# Nanobody variants against a bacterial PIN domain protein

Target, a bacterial PIN domain-containing protein: MIGLDTNVLVRFLTQDDPLQSAQANAFIERQLSPAEPGIIGHIVLCEVGWVLSRAYGYSREQVADALGALLTCRDFQVESPDLGILALQDYRHGTADFSDYLLGRAHQRLGARYTVTFDRKAAEVSQFALLA

Starting nanobody: EVQLVESGGGVVQPGGSLRLSCAASGFSFVLRQMYWYRQAAGIERELIARIGIIFETYYVDSVKGRFTISRDNSENTMYLQMNSLRAEDTGLYYCAADRKYTFDDSDIGYWGQGTLVTVSS

Backbone model:
Amino acid sequence: MIGLDTNVLVRFLTQDDPLQSAQANAFIERQLSPAEPGIIGHIVLCEVGWVLSRAYGYSREQVADALGALLTCRDFQVESPDLGILALQDYRHGTADFSDYLLGRAHQRLGARYTVTFDRKAAEVSQFALLA
Amino acid sequence: EVQLVESGGGVVQPGGSLRLSCAASGFSFVLRQMYWYRQAAGIERELIARIGIIFETYYVDSVKGRFTISRDNSENTMYLQMNSLRAEDTGLYYCAADRKYTFDDSDIGYWGQGTLVTVSS
């Protein structure tokens, strides 16, 4: 199995570079399948979310749709995809970054009662508690 | 099995509006670049609009400003809003999808059966 870096996925999703996007398309089409999927770690998933939102200015709905496609497509194998799906649900209904919601869900999986944060947006969900 | 089913075609007067729908099934809709083509009598199918996986759009000059392509990923449905219709817009309108991750209108993998639009007084 082969891992996918953030920049490869961004070129694929945005189609913004004639050469590198074509290279990403061909690689994903020809080398990846349900039998031999490309690996996407949580770090990469979060970076994709940040890049699409901050660098490309896509709406939360567009970012959520892109991350959801990566989580559900059989050509990809996302690290602990159940945590990603839960974090995506939190993201659609909240105002914090996707990485915050994934952090909260990942800490819960590790046994945390909650995660302390200074981020008021993240603290709107019960996985976090505001540190006052 | 991949299916693309168009609807919403009909007869309309010049200057009128029509909204076409394309219901998709049998593939990951959110990862497919989607297209509208049209075919007038005696002419080959021509691309009129496409929409990418993050909503980037393209229109041919003859429909730019009058037609709007959109998609609803929660319903696996693509739309074409057609305003200010003209007689030359008459034709069979096809929904189309990439075979996989080609993002190239020269290699269309799947076609619908078409929906007829007639613009006449």

The target site was largely helical, with hydrophobic residues such as F12, L13, I28 and A69 alongside polar Q15, N25 and Q62 and acidic E29, D65 and D75. Numbering is sequential along each chain, with no antibody scheme, and all mutations were in the binder. Structures and binding effects were computed, so experiments might show something different.

1. The starting nanobody served as the first parent sequence. Y to R at position 101 replaced a CDR3 tyrosine that lay against target F12, I28 and E29 and hydrogen-bonded to D75. The mutation was predicted to strongly disfavor binding. No reliable pose emerged; arginine probably could not replace the ring against this partly hydrophobic surface.

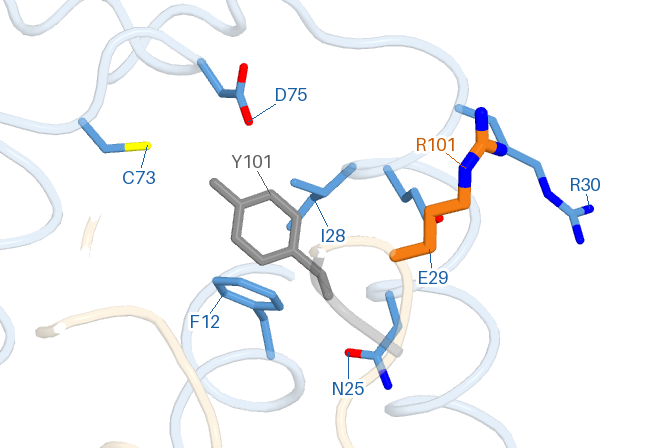
Y (gray) to R (orange) at position 101, overlaid on the parent pose, with target residues including F12, I28 and D75 in blue. These views use one predicted model apiece and draw its polar contacts as dashes; a bond that most other predictions lack is treated as absent in the text.

2. T to Y at position 102 enlarged a CDR3 residue that only grazed target N25 and E29. Afterward, the binder showed a large loss in predicted affinity. It could not be placed confidently, perhaps because another ring crowded the loop.

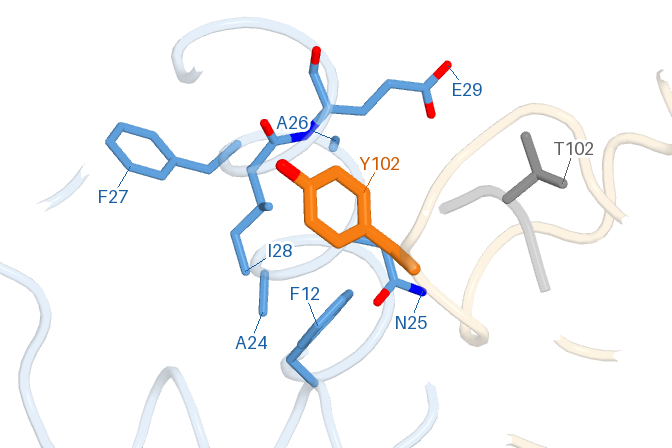
T to Y at position 102, overlaid on the parent pose, with target N25 and E29.

3. F to V at position 103 removed a CDR3 ring resting on target F12, Q15 and N25. The mutant underperformed the parent sequence in predicted binding. Its pose was uncertain, but valine was presumably too short to cover the same surface.

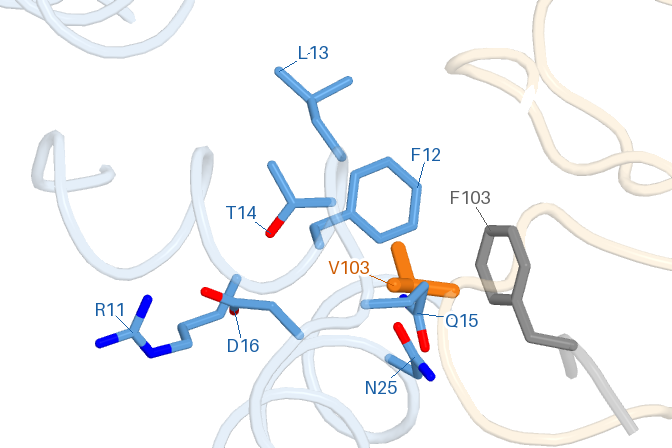
F to V at position 103, overlaid on the parent pose, with target F12, Q15 and N25.

4. V to P at position 30 in CDR1 came with E to N at position 56 in CDR2. The valine had contacted target A69, and the glutamate had brushed Y58. Together they strengthened the modelled association, and this mutant became the parent sequence. Binder P30 only skimmed target A69, as N56 did target T14, so contacts did not explain the gain. A stiffer loop or reduced negative charge may have contributed.

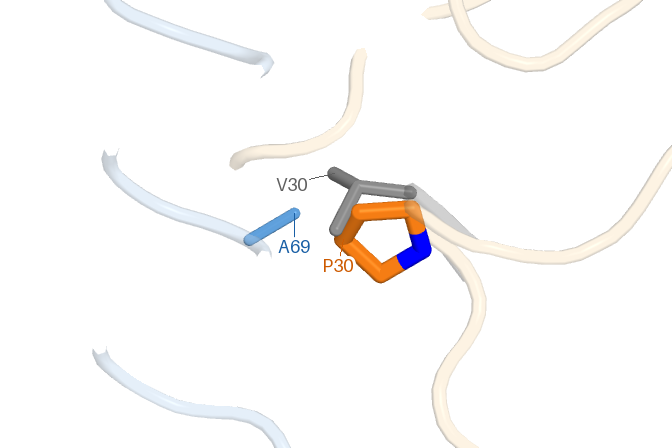
V to P at position 30, with target A69.

5. L to Y at position 31 in CDR1 accompanied F to Y at position 55 in CDR2. The leucine had met target A69, C73 and F76, and the phenylalanine Q62 and D65. The computed outcome was strongly negative for binding, with no dependable pose. Tyrosine may have been too bulky or polar at 31, although neither mutation was isolated.

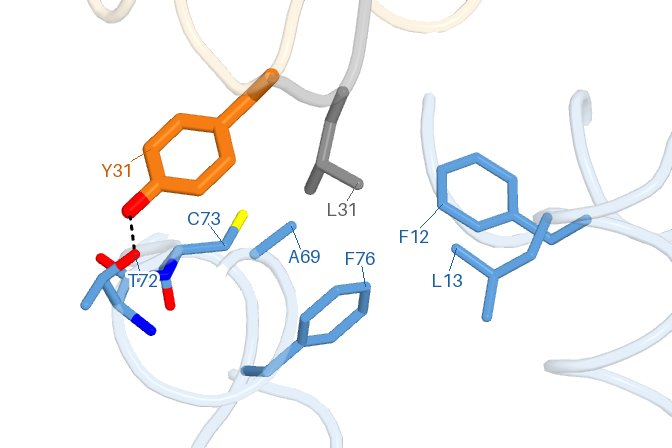
L to Y at position 31, with target A69, C73 and F76.

6. S to T at position 28 in CDR1 was paired with Y to F at position 101. The serine had grazed target C73, while the tyrosine had contacted F12, I28, E29 and D75. The pair was expected to make binding far less potent. No pose was secure. Phenylalanine lacks the hydroxyl that bonded to target D75, a plausible cause, though the threonine could have contributed.

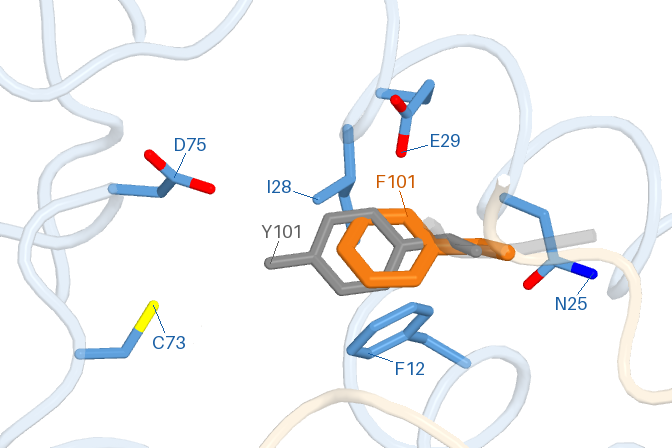
Y to F at position 101, with target F12, I28 and D75.

7. F to K at position 55 and F to T at position 103 replaced one ring against target Q62 and D65 and another against F12, Q15 and N25. Applied to the parent sequence, they heavily disfavored predicted binding. The pose was unresolved. Losing the ring at 103 probably mattered, as in mutant 3, but the lysine's share was unknown.

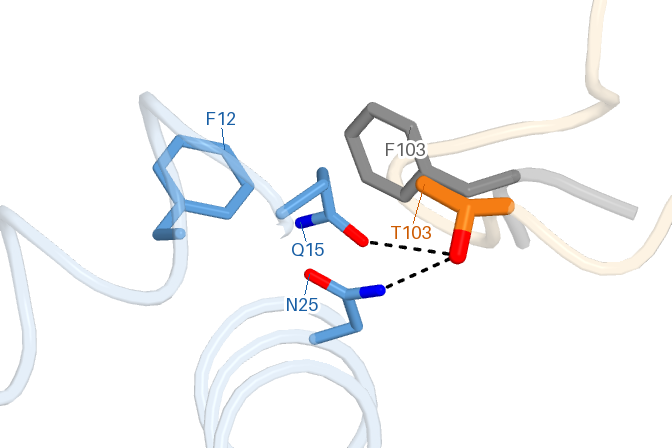
F to T at position 103, with target F12, Q15 and N25.

8. L to F at position 31 changed only the residue facing target A69, C73 and F76. After this mutation, predicted affinity fell far below that of the parent sequence. The ring kept those contacts and added target F12, L13 and L70. Wider contact was therefore not enough; a rigid ring may have fitted this hydrophobic patch only with strain.

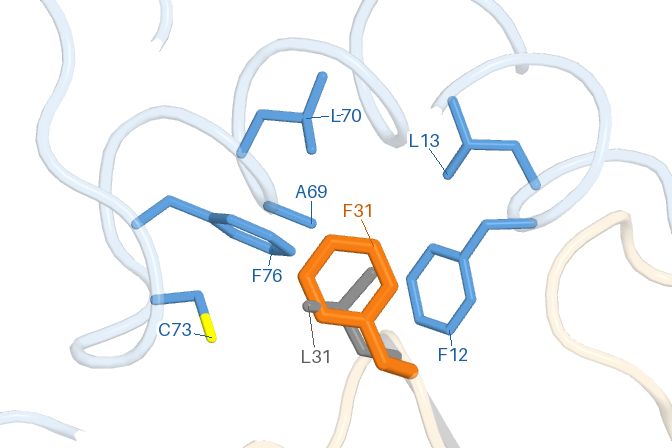
L to F at position 31, with target F12, L13, L70 and F76.

9. F to S at position 55 removed the ring lying on target Q62 and D65. The mutant outperformed the parent sequence in predicted binding and replaced it. Serine made only glancing contact with both residues, while binder P30 settled against target A69. A small polar side chain probably suited this polar spot and let the neighboring loop sit closer.

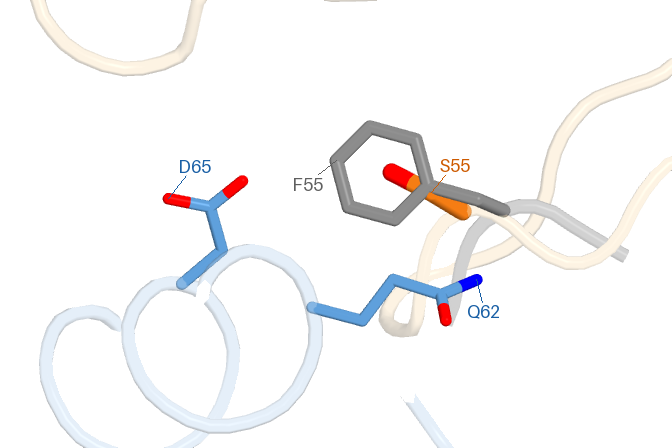
F to S at position 55, with target Q62 and D65.

10. I to V at position 54 shortened a CDR2 residue that touched target Y58, Q62 and A66, with a backbone hydrogen bond to Q62. The modelled association was about unchanged, and the parent sequence was kept. Valine contacted target L13 and Y58 and retained the backbone bond, which may explain the tolerance.

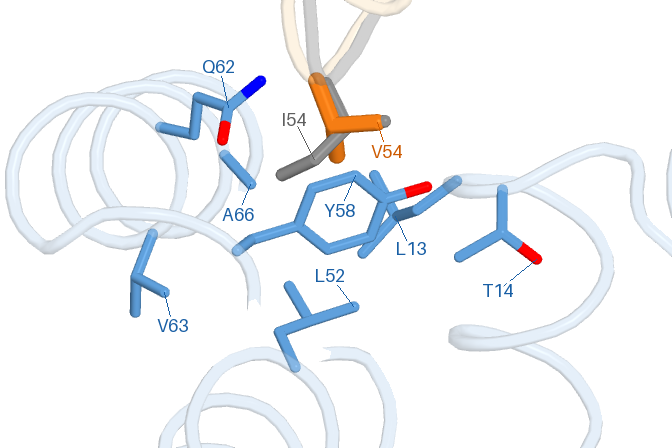
I to V at position 54, with target L13, Y58, Q62 and A66.

11. F to W at position 103 enlarged the ring against target F12, Q15 and N25. The computed effect on binding was sharply negative. Of those partners, tryptophan kept only Q15, suggesting that it could not sit where phenylalanine had.

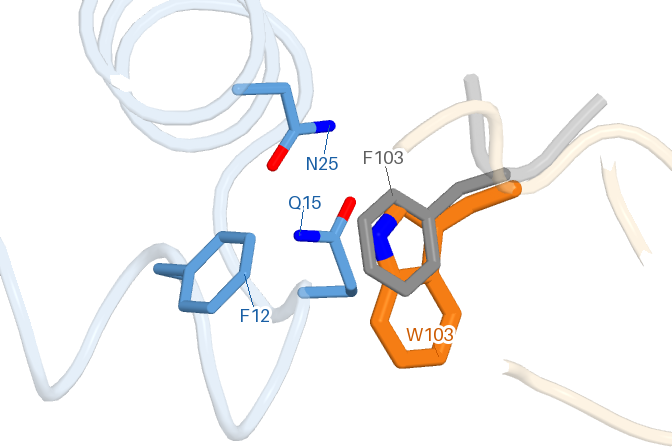
F to W at position 103, with target F12, Q15 and N25.

12. Y to E at position 101 replaced the tyrosine spanning target F12, I28, E29 and D75. This was predicted to leave a much less potent binder. No trustworthy pose was found. Glutamate probably both gave up the ring's packing and repelled the two acidic residues.

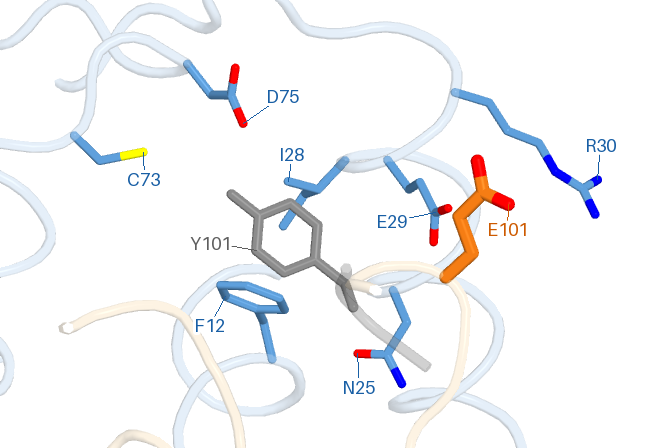
Y to E at position 101, overlaid on the parent pose, with target F12, E29 and D75.

13. K to D at position 100 reversed the charge of a CDR3 residue that lay along target E29 and formed a salt bridge with D75. The mutation strongly disfavored modelled binding. Aspartate lost the bridge and sat close to the like charge of target E29, apparently outweighing a new backbone hydrogen bond between binder Y101 and target N25.

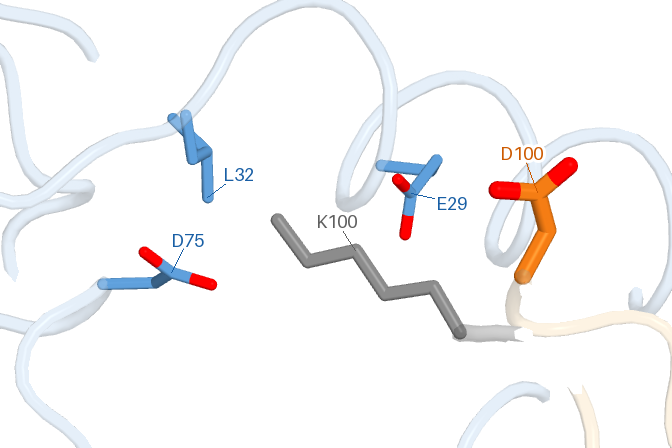
K to D at position 100, with target E29, L32 and D75.

14. P to I at position 30 came with R to K at position 99 in CDR3. The proline had rested on target A69, while the arginine had no consistent partner. The binder then showed a large drop in expected affinity. Isoleucine still met target A69 and lysine found no steady partner, but binder L31 lost target F76. Removing proline may have shifted CDR1, though an indirect effect from 99 remained possible.

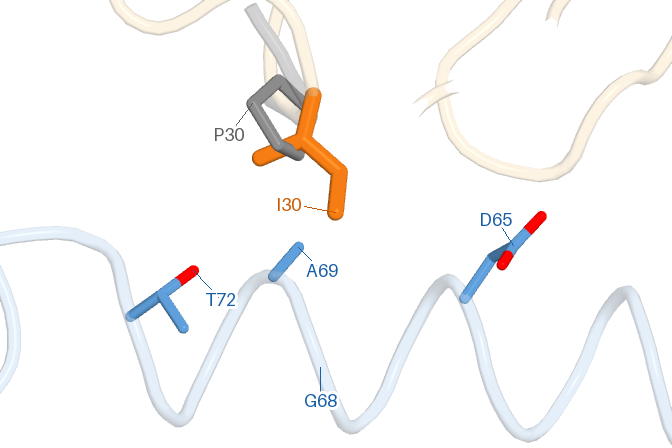
P to I at position 30, with target G68, A69 and T72.

15. S to Y at position 55 and T to K at position 102 altered two light contacts, the first with target Q62 and D65, the second with N25. The mutant fell far short of the parent sequence in predicted binding. Tyrosine lay against target Q62 and hydrogen-bonded to D65, and lysine formed a salt bridge with E29, yet binder P30 lost its packing against target A69. Bulk at 55 may have displaced CDR1, consistent with mutant 9, but the mutations were not separated.

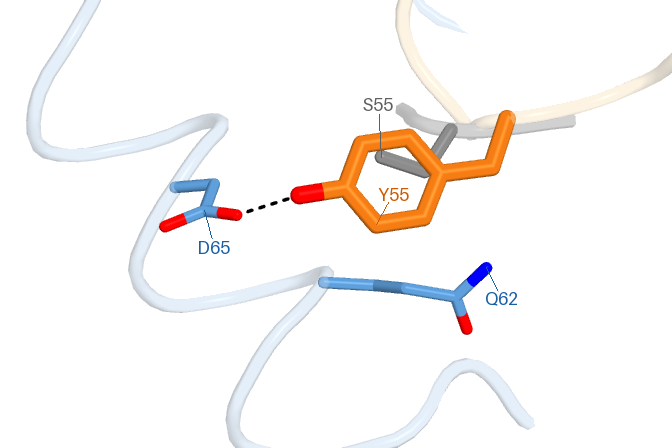
S to Y at position 55, with target Q62 and D65.

16. F to L at position 103 exchanged the ring on target F12, Q15 and N25 for a branched aliphatic group. Relative to the parent sequence, this greatly weakened the predicted association. The binder had no convincing placement. Together with valine and tryptophan, leucine suggested that shape mattered here beyond hydrophobicity.

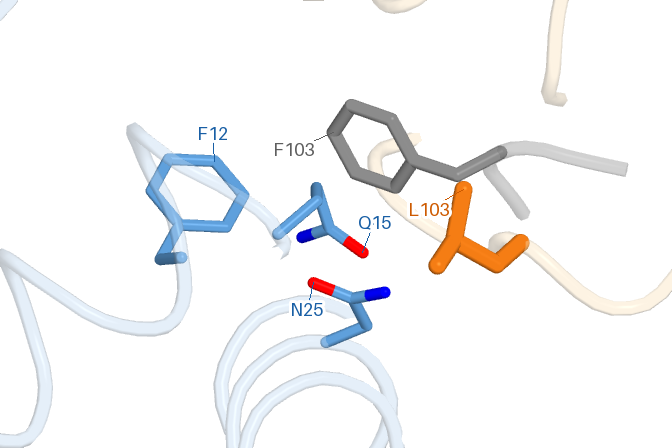
F to L at position 103, overlaid on the parent pose, with target F12, Q15 and N25.

17. L to M at position 31 changed a residue that by then contacted target F12, A69, C73 and F76. The computed outcome was positive for binding, and the mutation was kept. Methionine held those contacts and reached target L70, while binder S55 gained a backbone hydrogen bond to target Q62. A flexible, unbranched chain probably followed this patch better than leucine or a ring.

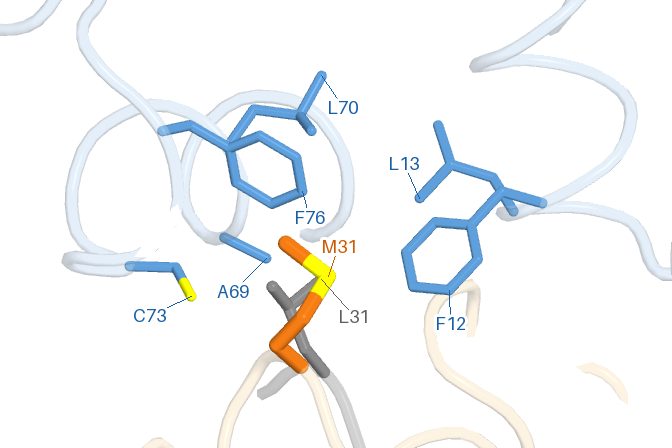
L to M at position 31, with target F12, A69, L70, C73 and F76.

The best design overall was mutant 17: EVQLVESGGGVVQPGGSLRLSCAASGFSFPMRQMYWYRQAAGIERELIARIGIISNTYYVDSVKGRFTISRDNSENTMYLQMNSLRAEDTGLYYCAADRKYTFDDSDIGYWGQGTLVTVSS

It differed from the start by carrying P30, M31, S55 and N56, and was predicted to bind far better, with a confidently modelled interface.

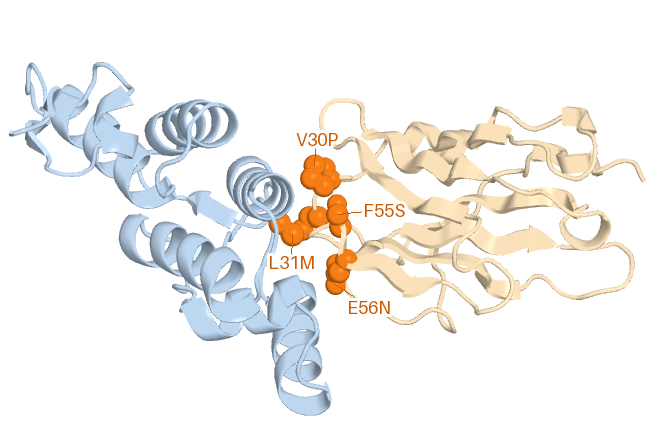
The final complex, with the target pale blue, the binder pale orange and side chains differing from the start as orange spheres.

The predictions favored a binder that surrounded target F12 with M31, I53, Y101 and F103. Position 31 did best with a flexible hydrophobic chain, 101 with a tyrosine able to hydrogen-bond to target D75, and 103 with phenylalanine over both smaller and larger residues. Binder K100 supplied a positive charge beside target E29 and D75. Position 54 accepted isoleucine or valine, and 55 favored small, polar serine, with both positions making backbone hydrogen bonds to target Q62. Binder P30 and N56 were supported only as a pair. The predictions argued against acidic residues at 100 or 101, arginine at 101, and aromatic rings at 31, 55 or 102, even where a ring made additional contacts.